A nanobody against an RloB family protein

The starting design is a 116-residue nanobody modelled against a largely helical patch of an RloB family protein from Bacilli. All structures here are predicted, and the effect of each mutation on binding is computed from them rather than measured.

Target, possibly one domain of the full protein: MGRKPKNKSLKKEIKIYCEGKTEKIYFDLLKQKYRLPHVNVRIKGEKGQSIALVQYVLRSLDKMRLTERNKIDKILVVFDKDDDSWEAIEKAFKLAKANNIGVCFSNECFELWLLGHFEKIQNKKKWSRKLLYAKLTQILKIKSYEDEKANKIIIQRIFTKIDATESNCDNFSDDFKKMNYCDMKNTIKEIFESNVK

Starting design: QVQLQESGGGLVQAGGSLRLSCVASGRSVSDDISVWFRQAPGKERKFVAAILQGDTSYAESVKGRFTISRDNAKNTVHLQMNSLKPEDTAVYYCHSEDFGTGAEYWGKGTQVTVSS

In silico complex, binder last:
């Protein structure tokens, strides 16, 4: 298979908006792995501001000309429970759904997905942000994951184990309000794997 | 068979320098994440430095003193260690990780001893 479909003018853009550098690095690695140049990943807003991120995307769409909007296939926002109230999270979900914006949500944080690169996630143990950071620090044999989570090479070391997530991440909660919940497996299938057919 | 062989360790006085080499055979490491780890006596193995495609990362304790590099023509990874301290005393391990598959390869290690 070549690097792109034969008719590039028909391949619509996929926009992904993240709150943090860790997620952006990871999604850019997925873009590279699947050879998807039409996927564009950006950092917008600040952590703990999930509703504001969705509102930013909506304002951006409202300002676009119709010809620009017609070039967009899908929009995805990526955020965590972490520092947000449940009320803010539920409003963000509702607003995104009403406007056909996809959500990739993690409870408690994205690092749950990252841990799944190394070990099976069992639903009975609740993986808080603090526990995830400590565990990744140990696994990666570094001084502090928190200090290194925006380091591209550190995230690349995690990414090399992505195939392990197939079996390690098959027992997440069905309820986004209960740990351990993460949309990444479905996101990869819908956004990345579906585009290699 | 894939093998990683470290060399260049030894005994050196504090403030001195050593250059470690890791020669790979059985496959090319030019597209791998190449990593140096070290293990001090009685301690867990810890990250020192990594390189991928010219991008580098260092543990805070070695920044400015150590330099990782790769010679793709010789299938070799180097660790230049300057301004050595007794705290740098450890067995240094070469590690290579296939970016595409996640397969890992380890060297047997080389001893570095820094005397005061």
């Amino acid at each position: 298979m070549g690097r792109k479909p034969k008719n590039k003018s028909l391949k619509k853009e996929i926009k992904i908006y993240c709150e943090g550098k860790t997620e952006k690095i990871y999604f850019d690695l997925l873009k590279q792995k699947y050879r998807l140049p039409h996927v564009n990943v950006r950092i917008k807003g600040e952590k703990g501001q999930s509703i504001a991120l969705v509102q930013y995307v909506l304002r951006s769409l409202d300002k676009m000309r119709l010809t620009e909007r017609n070039k967009i296939d899908k929009i995805l926002v990526v955020f965590d429970k972490d520092d947000d109230s449940w009320e803010a999270i539920e409003k963000a979900f509702k607003l995104a759904k009403a406007n056909n914006i996809g959500v990739c949500f993690s409870n408690e944080c994205f690092e749950l997905w990252l841990l799944g690169h190394f070990e099976k996630i069992q639903n009975k143990k609740k993986w808080s942000r603090k526990l995830l950071y400590a565990k990744l620090t140990q696994i990666l044999k570094i001084k502090s994951y928190e200090d290194e989570k925006a380091n591209k090479i550190i995230i690349q070391r995690i990414f090399t184990k992505i195939d392990a997530t197939e079996s390690n991440c098959d027992n997440f909660s069905d309820d986004f309000k209960k740990m351990n919940y993460c949309d990444m497996k479905n996101t990869i299938k819908e956004i990345f794997e579906s585009n290699v057919k | 068979q894939v093998q990683l062989q470290e060399s260049g360790g030894g005994l050196v006085q504090a403030g001195g320098s050593l250059r470690l080499s890791c020669v790979a055979s059985g496959r090319s490491v030019s597209d791998d994440i190449s990593v140096w780890f070290r293990q001090a006596p009685g301690k867990e193995r810890k990250f020192v430095a990594a390189i991928l495609q010219g991008d580098t990362s260092y543990a805070e304790s070695v920044k400015g003193r150590f330099t990782i590099s790769r010679d793709n023509a010789k299938n070799t990874v180097h660790l230049q260690m300057n301004s050595l301290k007794p705290e740098d005393t450890a067995v240094y391990y070469c590690h290579s990780e296939d970016f595409g598959t996640g397969a890992e390869y380890w060297g047997k290690g080389t001893q570095v001893t820094v005397s005061s």

Residues are numbered sequentially along each chain, without an antibody numbering scheme. All three of the binder's complementarity-determining regions (CDRs) meet the target. In CDR1, I33 lies against target Q156, R157 and T160. In CDR2, L52 rests on target Q156, while D55 and S57 both touch I153, with D55 forming a salt bridge to K152 and S57 a hydrogen bond to N151.

In CDR3, F99 covers target Q156 and T160. Binder E97 and E104 form salt bridges with target K161, E97 hydrogen-bonds to T160, and the backbone of G102 bonds to both. The framework also takes part: F37 and R45 lean on target K141, and F47 touches I142 and makes a backbone hydrogen bond with K141.

Step 1. The binder mutation F99->L sends computed binding sharply down. The phenylalanine ring lies across target Q156 and T160, and with leucine in its place the nanobody cannot be positioned reliably. Leucine is hydrophobic but smaller and not flat, so hydrophobicity alone seems insufficient at this CDR3 position. The starting sequence remains the working design.

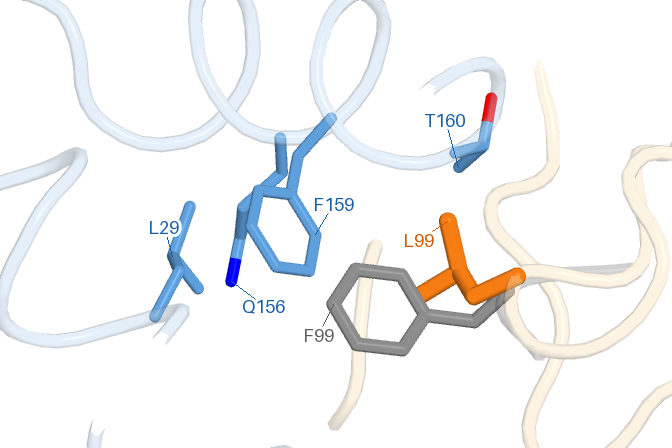
F99->L overlaid on the earlier design's pose, with the old side chain in gray, the new one in orange, and target L29, Q156, F159 and T160 in blue. Only one of the repeated predictions is pictured each time, with dashes for its possible hydrogen bonds; the description keeps to bonds found in a majority of the models.

Step 2. With I33->T in CDR1, the design ranks far lower. Isoleucine fits against target Q156, R157 and T160, whereas the variant has no dependable placement. Those target residues are polar, but their side chains also offer carbon surface, which the shorter, more polar threonine probably covers less well. I33 stays.

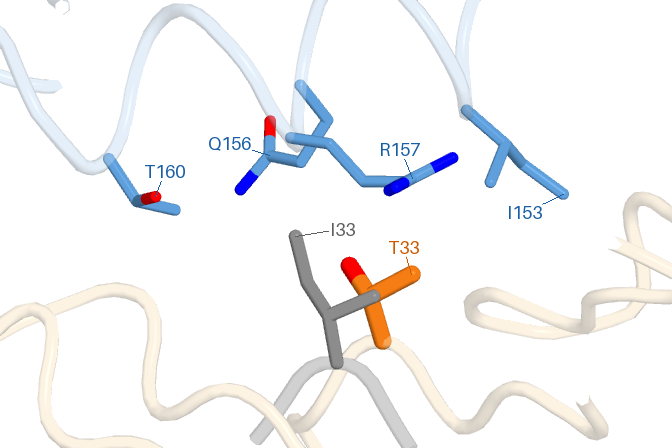
I33->T beside target I153, Q156, R157 and T160.

Step 3. Computed binding goes up with S57->T in CDR2. Like serine, threonine hydrogen-bonds to target N151 and touches I153, although elsewhere the backbone bond between binder G102 and target T160 is lost. The contacts do not readily explain the gain, but the added methyl group may improve the local fit or steady the hydroxyl. T57 enters the working design.

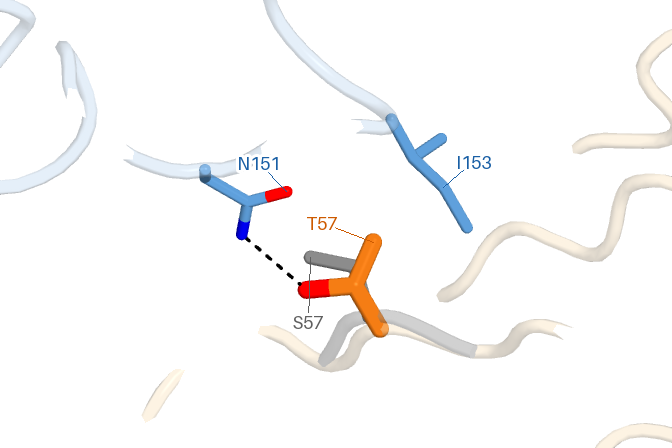
S57->T with target N151 and I153.

Step 4. T57->P is predicted to be strongly deleterious. The threonine engages target N151 and I153, while the proline variant yields no trustworthy arrangement of the complex. Proline has neither a hydroxyl nor a backbone NH, and its ring restricts the main chain, so it could disturb both the hydrogen bonding and the shape of CDR2. The mutation is discarded.

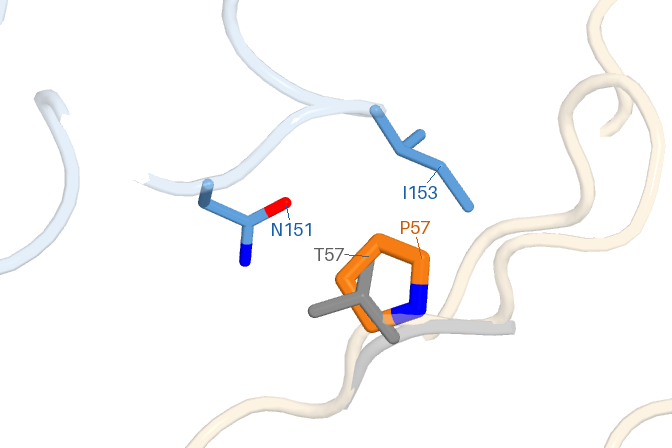
T57->P superimposed on the earlier pose, near target N151 and I153.

Step 5. The I33->F variant ranks far below the working design. Isoleucine at this stage contacts target Q156 and R157, and replacing it leaves the binding mode uncertain. Phenylalanine preserves the nonpolar character, which suggests a problem of shape: a broad, rigid ring may not fit between CDR1 and the target helix. Isoleucine is retained.

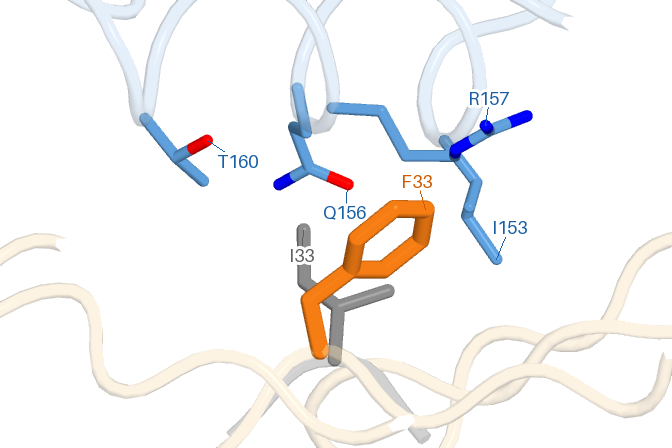
I33->F laid onto the earlier pose, with target I153, Q156, R157 and T160.

Step 6. D98->Q in CDR3 raises computed binding by a large margin. Both the old and the new residue only graze target T160, and the differences appear around them. Binder G100 gains a backbone-to-backbone hydrogen bond with T160, G102 recovers its own, and I33 again rests on that threonine. Meanwhile, binder F99 loses its packing with target Q156, as does E104 with K161. A reasonable inference is that exchanging a short, charged side chain for a longer, neutral one lets CDR3 settle with its backbone better aligned to the target. Q98 joins T57 in the working design.

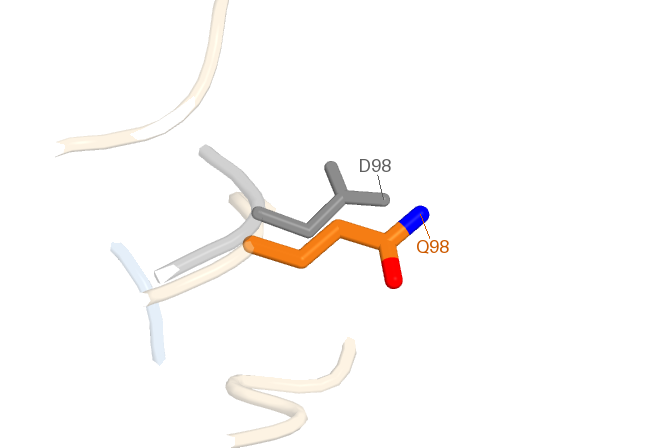
D98->Q, with no target residue close enough to be drawn.

Step 7. Computed binding goes down with G100->L. This CDR3 glycine makes main-chain hydrogen bonds with target T160 and D163, whereas leucine merely brushes D163. Binder E104 regains packing against target K161, but I33 loses it against T160. Glycine can adopt backbone angles that are difficult for other residues, and the loop may need that freedom to approach so closely. G100 is kept.

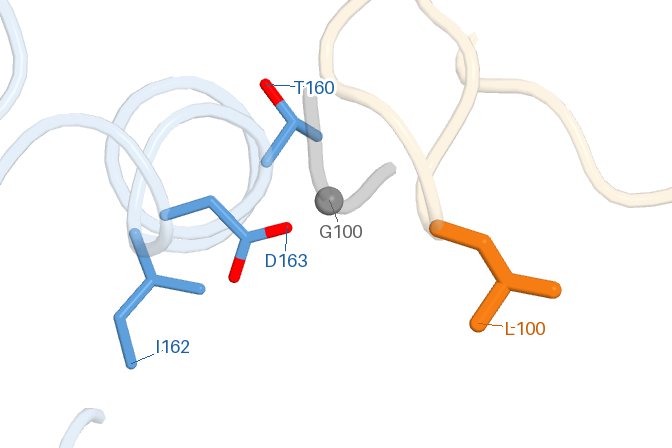
G100->L next to target T160, I162 and D163.

Step 8. F99->N ranks lower than the working design. The ring, now seated on target F159 and T160, gives way to an amide that hydrogen-bonds to Q156, and binder E104 adds packing with target K161. The new polar contact apparently does not repay the lost aromatic surface. Together with the leucine result, this points to a preference for the ring, and F99 remains.

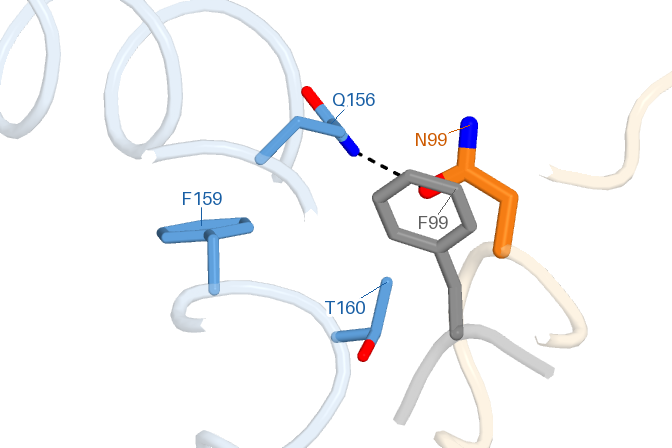
F99->N among target Q156, F159 and T160.

Step 9. A large drop in computed binding follows G100->F. The glycine's backbone bonds to target T160 and D163 are replaced by a glancing contact with D163. Binder F99 picks up packing with target Q156 and E104 with K161, while I33 loses its hold on T160. Aliphatic and aromatic replacements thus remove the same bonds, suggesting that this part of the loop has little tolerance for bulk. The working design is unchanged.

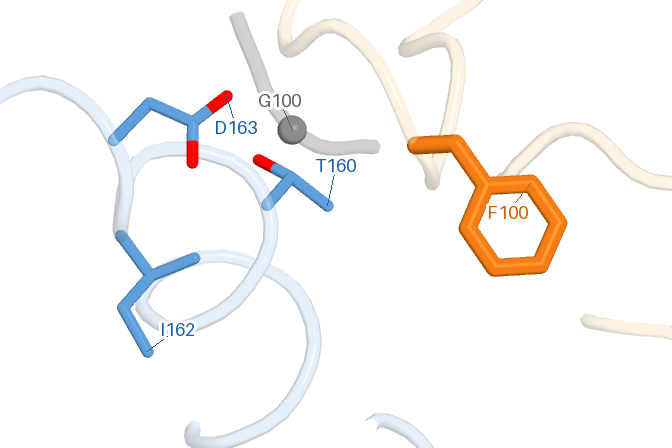
G100->F shown with target T160, I162 and D163.

Step 10. The prediction for I33->A is strongly deleterious. Where isoleucine sits snugly on target Q156, R157 and T160, alanine scarcely reaches R157 and T160. A salt bridge from binder D55 to target K152 reappears, and binder E104 packs against K161, but these do not make up the difference. A methyl group is probably too small to fill the space, and the mutation is dropped.

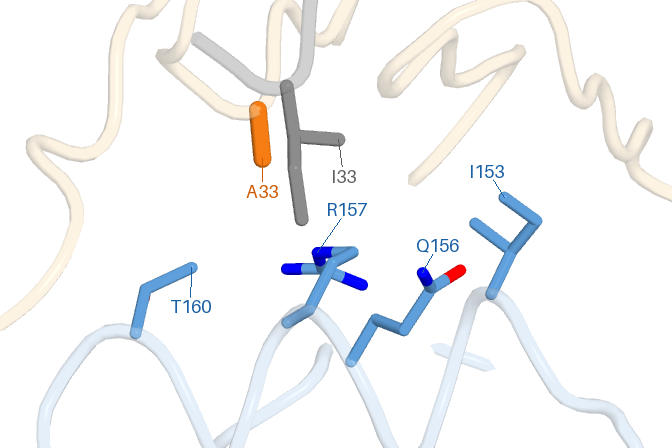
I33->A facing target I153, Q156, R157 and T160.

Step 11. With D55->V in CDR2, computed binding falls steeply. Aspartate lies against target I153, so valine might seem a natural partner, yet the variant cannot be placed with confidence. That contact does not explain the result. The aspartate may support the CDR2 turn or complement the charge of nearby target K152, even without a salt bridge in the working design. D55 stays.

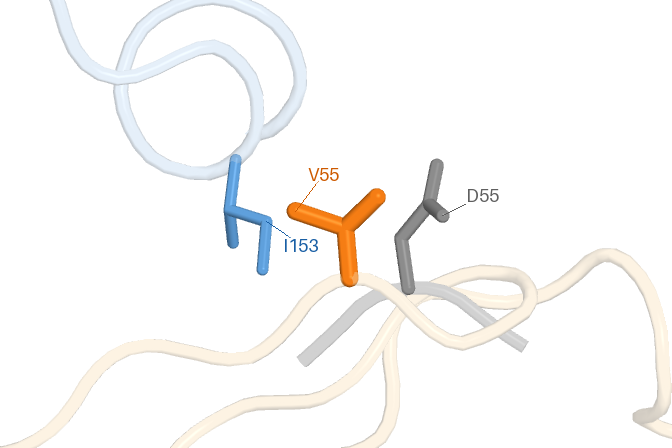
D55->V alongside target I153.

Step 12. L52->T is predicted to be neutral. Leucine contacts target Q156, while threonine contacts I153 instead, and binder F99 takes up packing against Q156. This redistribution may be why the CDR2 position tolerates a smaller, more polar residue. With no clear gain, the working design keeps L52.

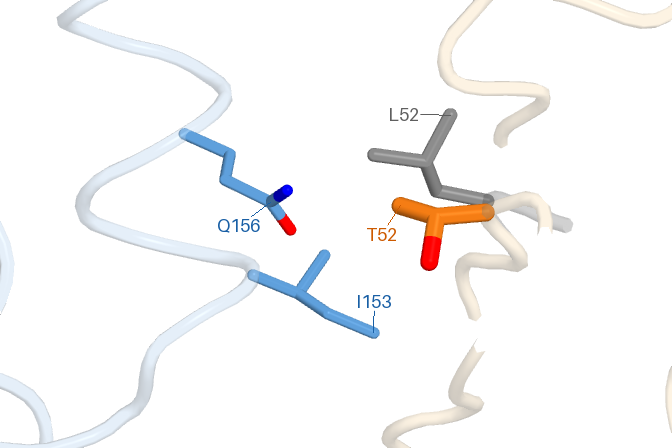
L52->T with target I153 and Q156.

Step 13. I33->R places the design much lower in the ranking. The isoleucine's fit against target Q156, R157 and T160 gives way to a complex with no well-defined geometry. Arginine is long and would bring positive charge close to target R157. Since threonine, phenylalanine and alanine also fare badly, the site appears to select for both moderate size and nonpolar character. I33 is again retained.

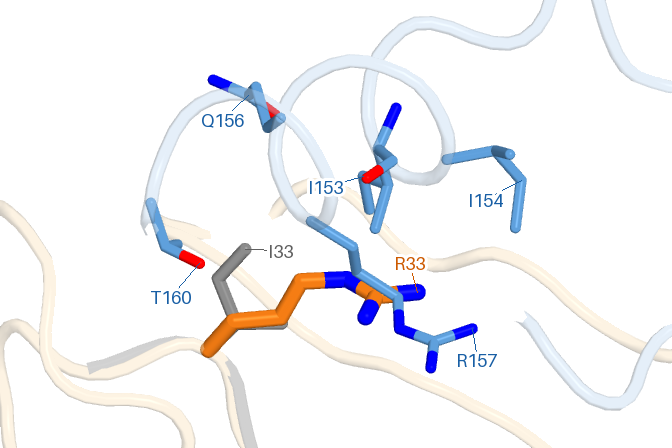
I33->R overlaid on the earlier pose, with target I153, I154, Q156, R157 and T160.

Step 14. Computed binding goes far down with E104->Q in CDR3. Glutamate forms a salt bridge with target K161, and the glutamine variant has no reliable position on the target. The two side chains are nearly the same size and shape, so loss of the negative charge is the likeliest cause. E104 is kept.

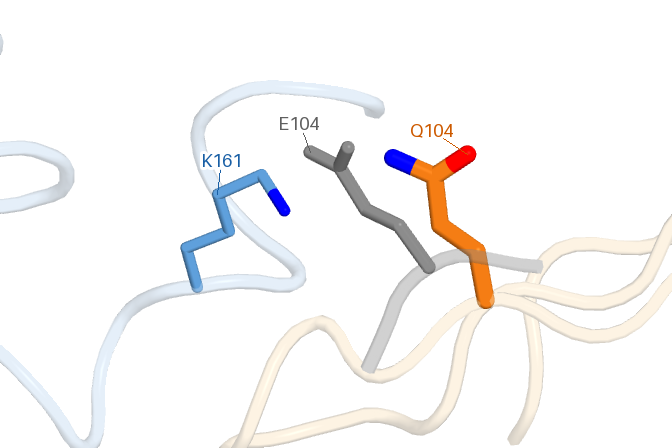
E104->Q near target K161.

Step 15. The reversion T57->S ranks lower. Both residues hydrogen-bond to target N151 and touch I153, but in the present design threonine also packs against N151, which serine does not. This agrees with step 3 and suggests that the methyl group is useful with either aspartate or glutamine at binder position 98. T57 remains in place.

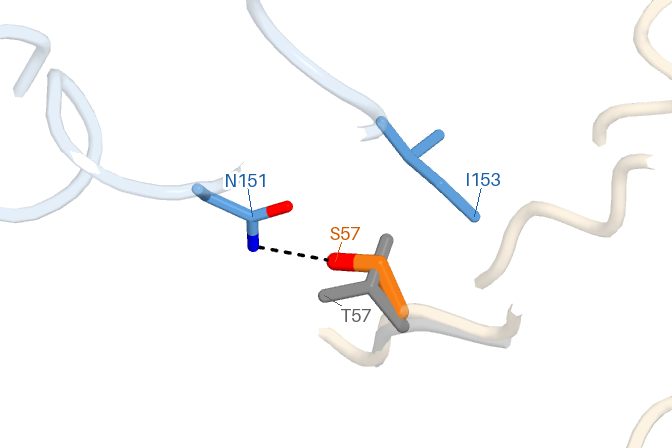
T57->S beside target N151 and I153.

Step 16. T56->V in CDR2 is predicted to be deleterious. Either residue makes only marginal contact with target I153, so the interface offers no clear explanation. Valine has a methyl group where threonine has a hydroxyl, which may matter for the solvation or conformation of the binder itself. The mutation is not adopted.

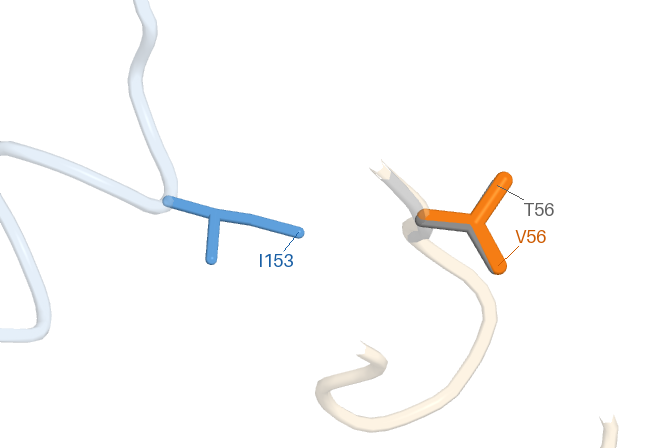
T56->V with target I153.

The best design overall carries S57->T/D98->Q. It ranks far higher than the starting design, and its interface is predicted with confidence.

Final design: QVQLQESGGGLVQAGGSLRLSCVASGRSVSDDISVWFRQAPGKERKFVAAILQGDTTYAESVKGRFTISRDNAKNTVHLQMNSLKPEDTAVYYCHSEQFGTGAEYWGKGTQVTVSS

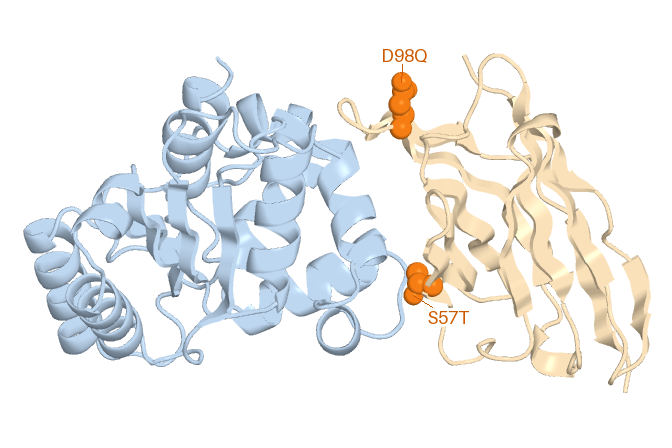
The whole final complex, with the target in pale blue, the binder in pale orange, and the side chains changed by S57->T/D98->Q as orange spheres.

Against this target, the predictions favor a binder that closely fits the stretch from N151 to D163. They call for a medium-sized, branched hydrophobic residue at binder position 33, where isoleucine meets target Q156, R157 and T160, and an aromatic ring at 99 over F159 and T160. CDR3 does best with glycine at 100, whose backbone bonds to the target along with that of G102, a negative charge at 104 opposite target K161, and glutamine rather than aspartate at 98, probably for its effect on the loop. In CDR2, threonine is favored at 57, where it combines hydrogen bonding with packing at target N151, while position 52 accepts leucine or threonine.

The final model also retains the contacts of framework F37, R45 and F47 around target K141, and binder E97 now pairs with target R157, though no mutation tests these positions. The changes to avoid, according to the predictions, are shrinking, enlarging or adding polarity to binder I33, removing the ring at 99, adding bulk at 100, neutralizing E104, placing proline at 57, and putting valine at 55 or 56.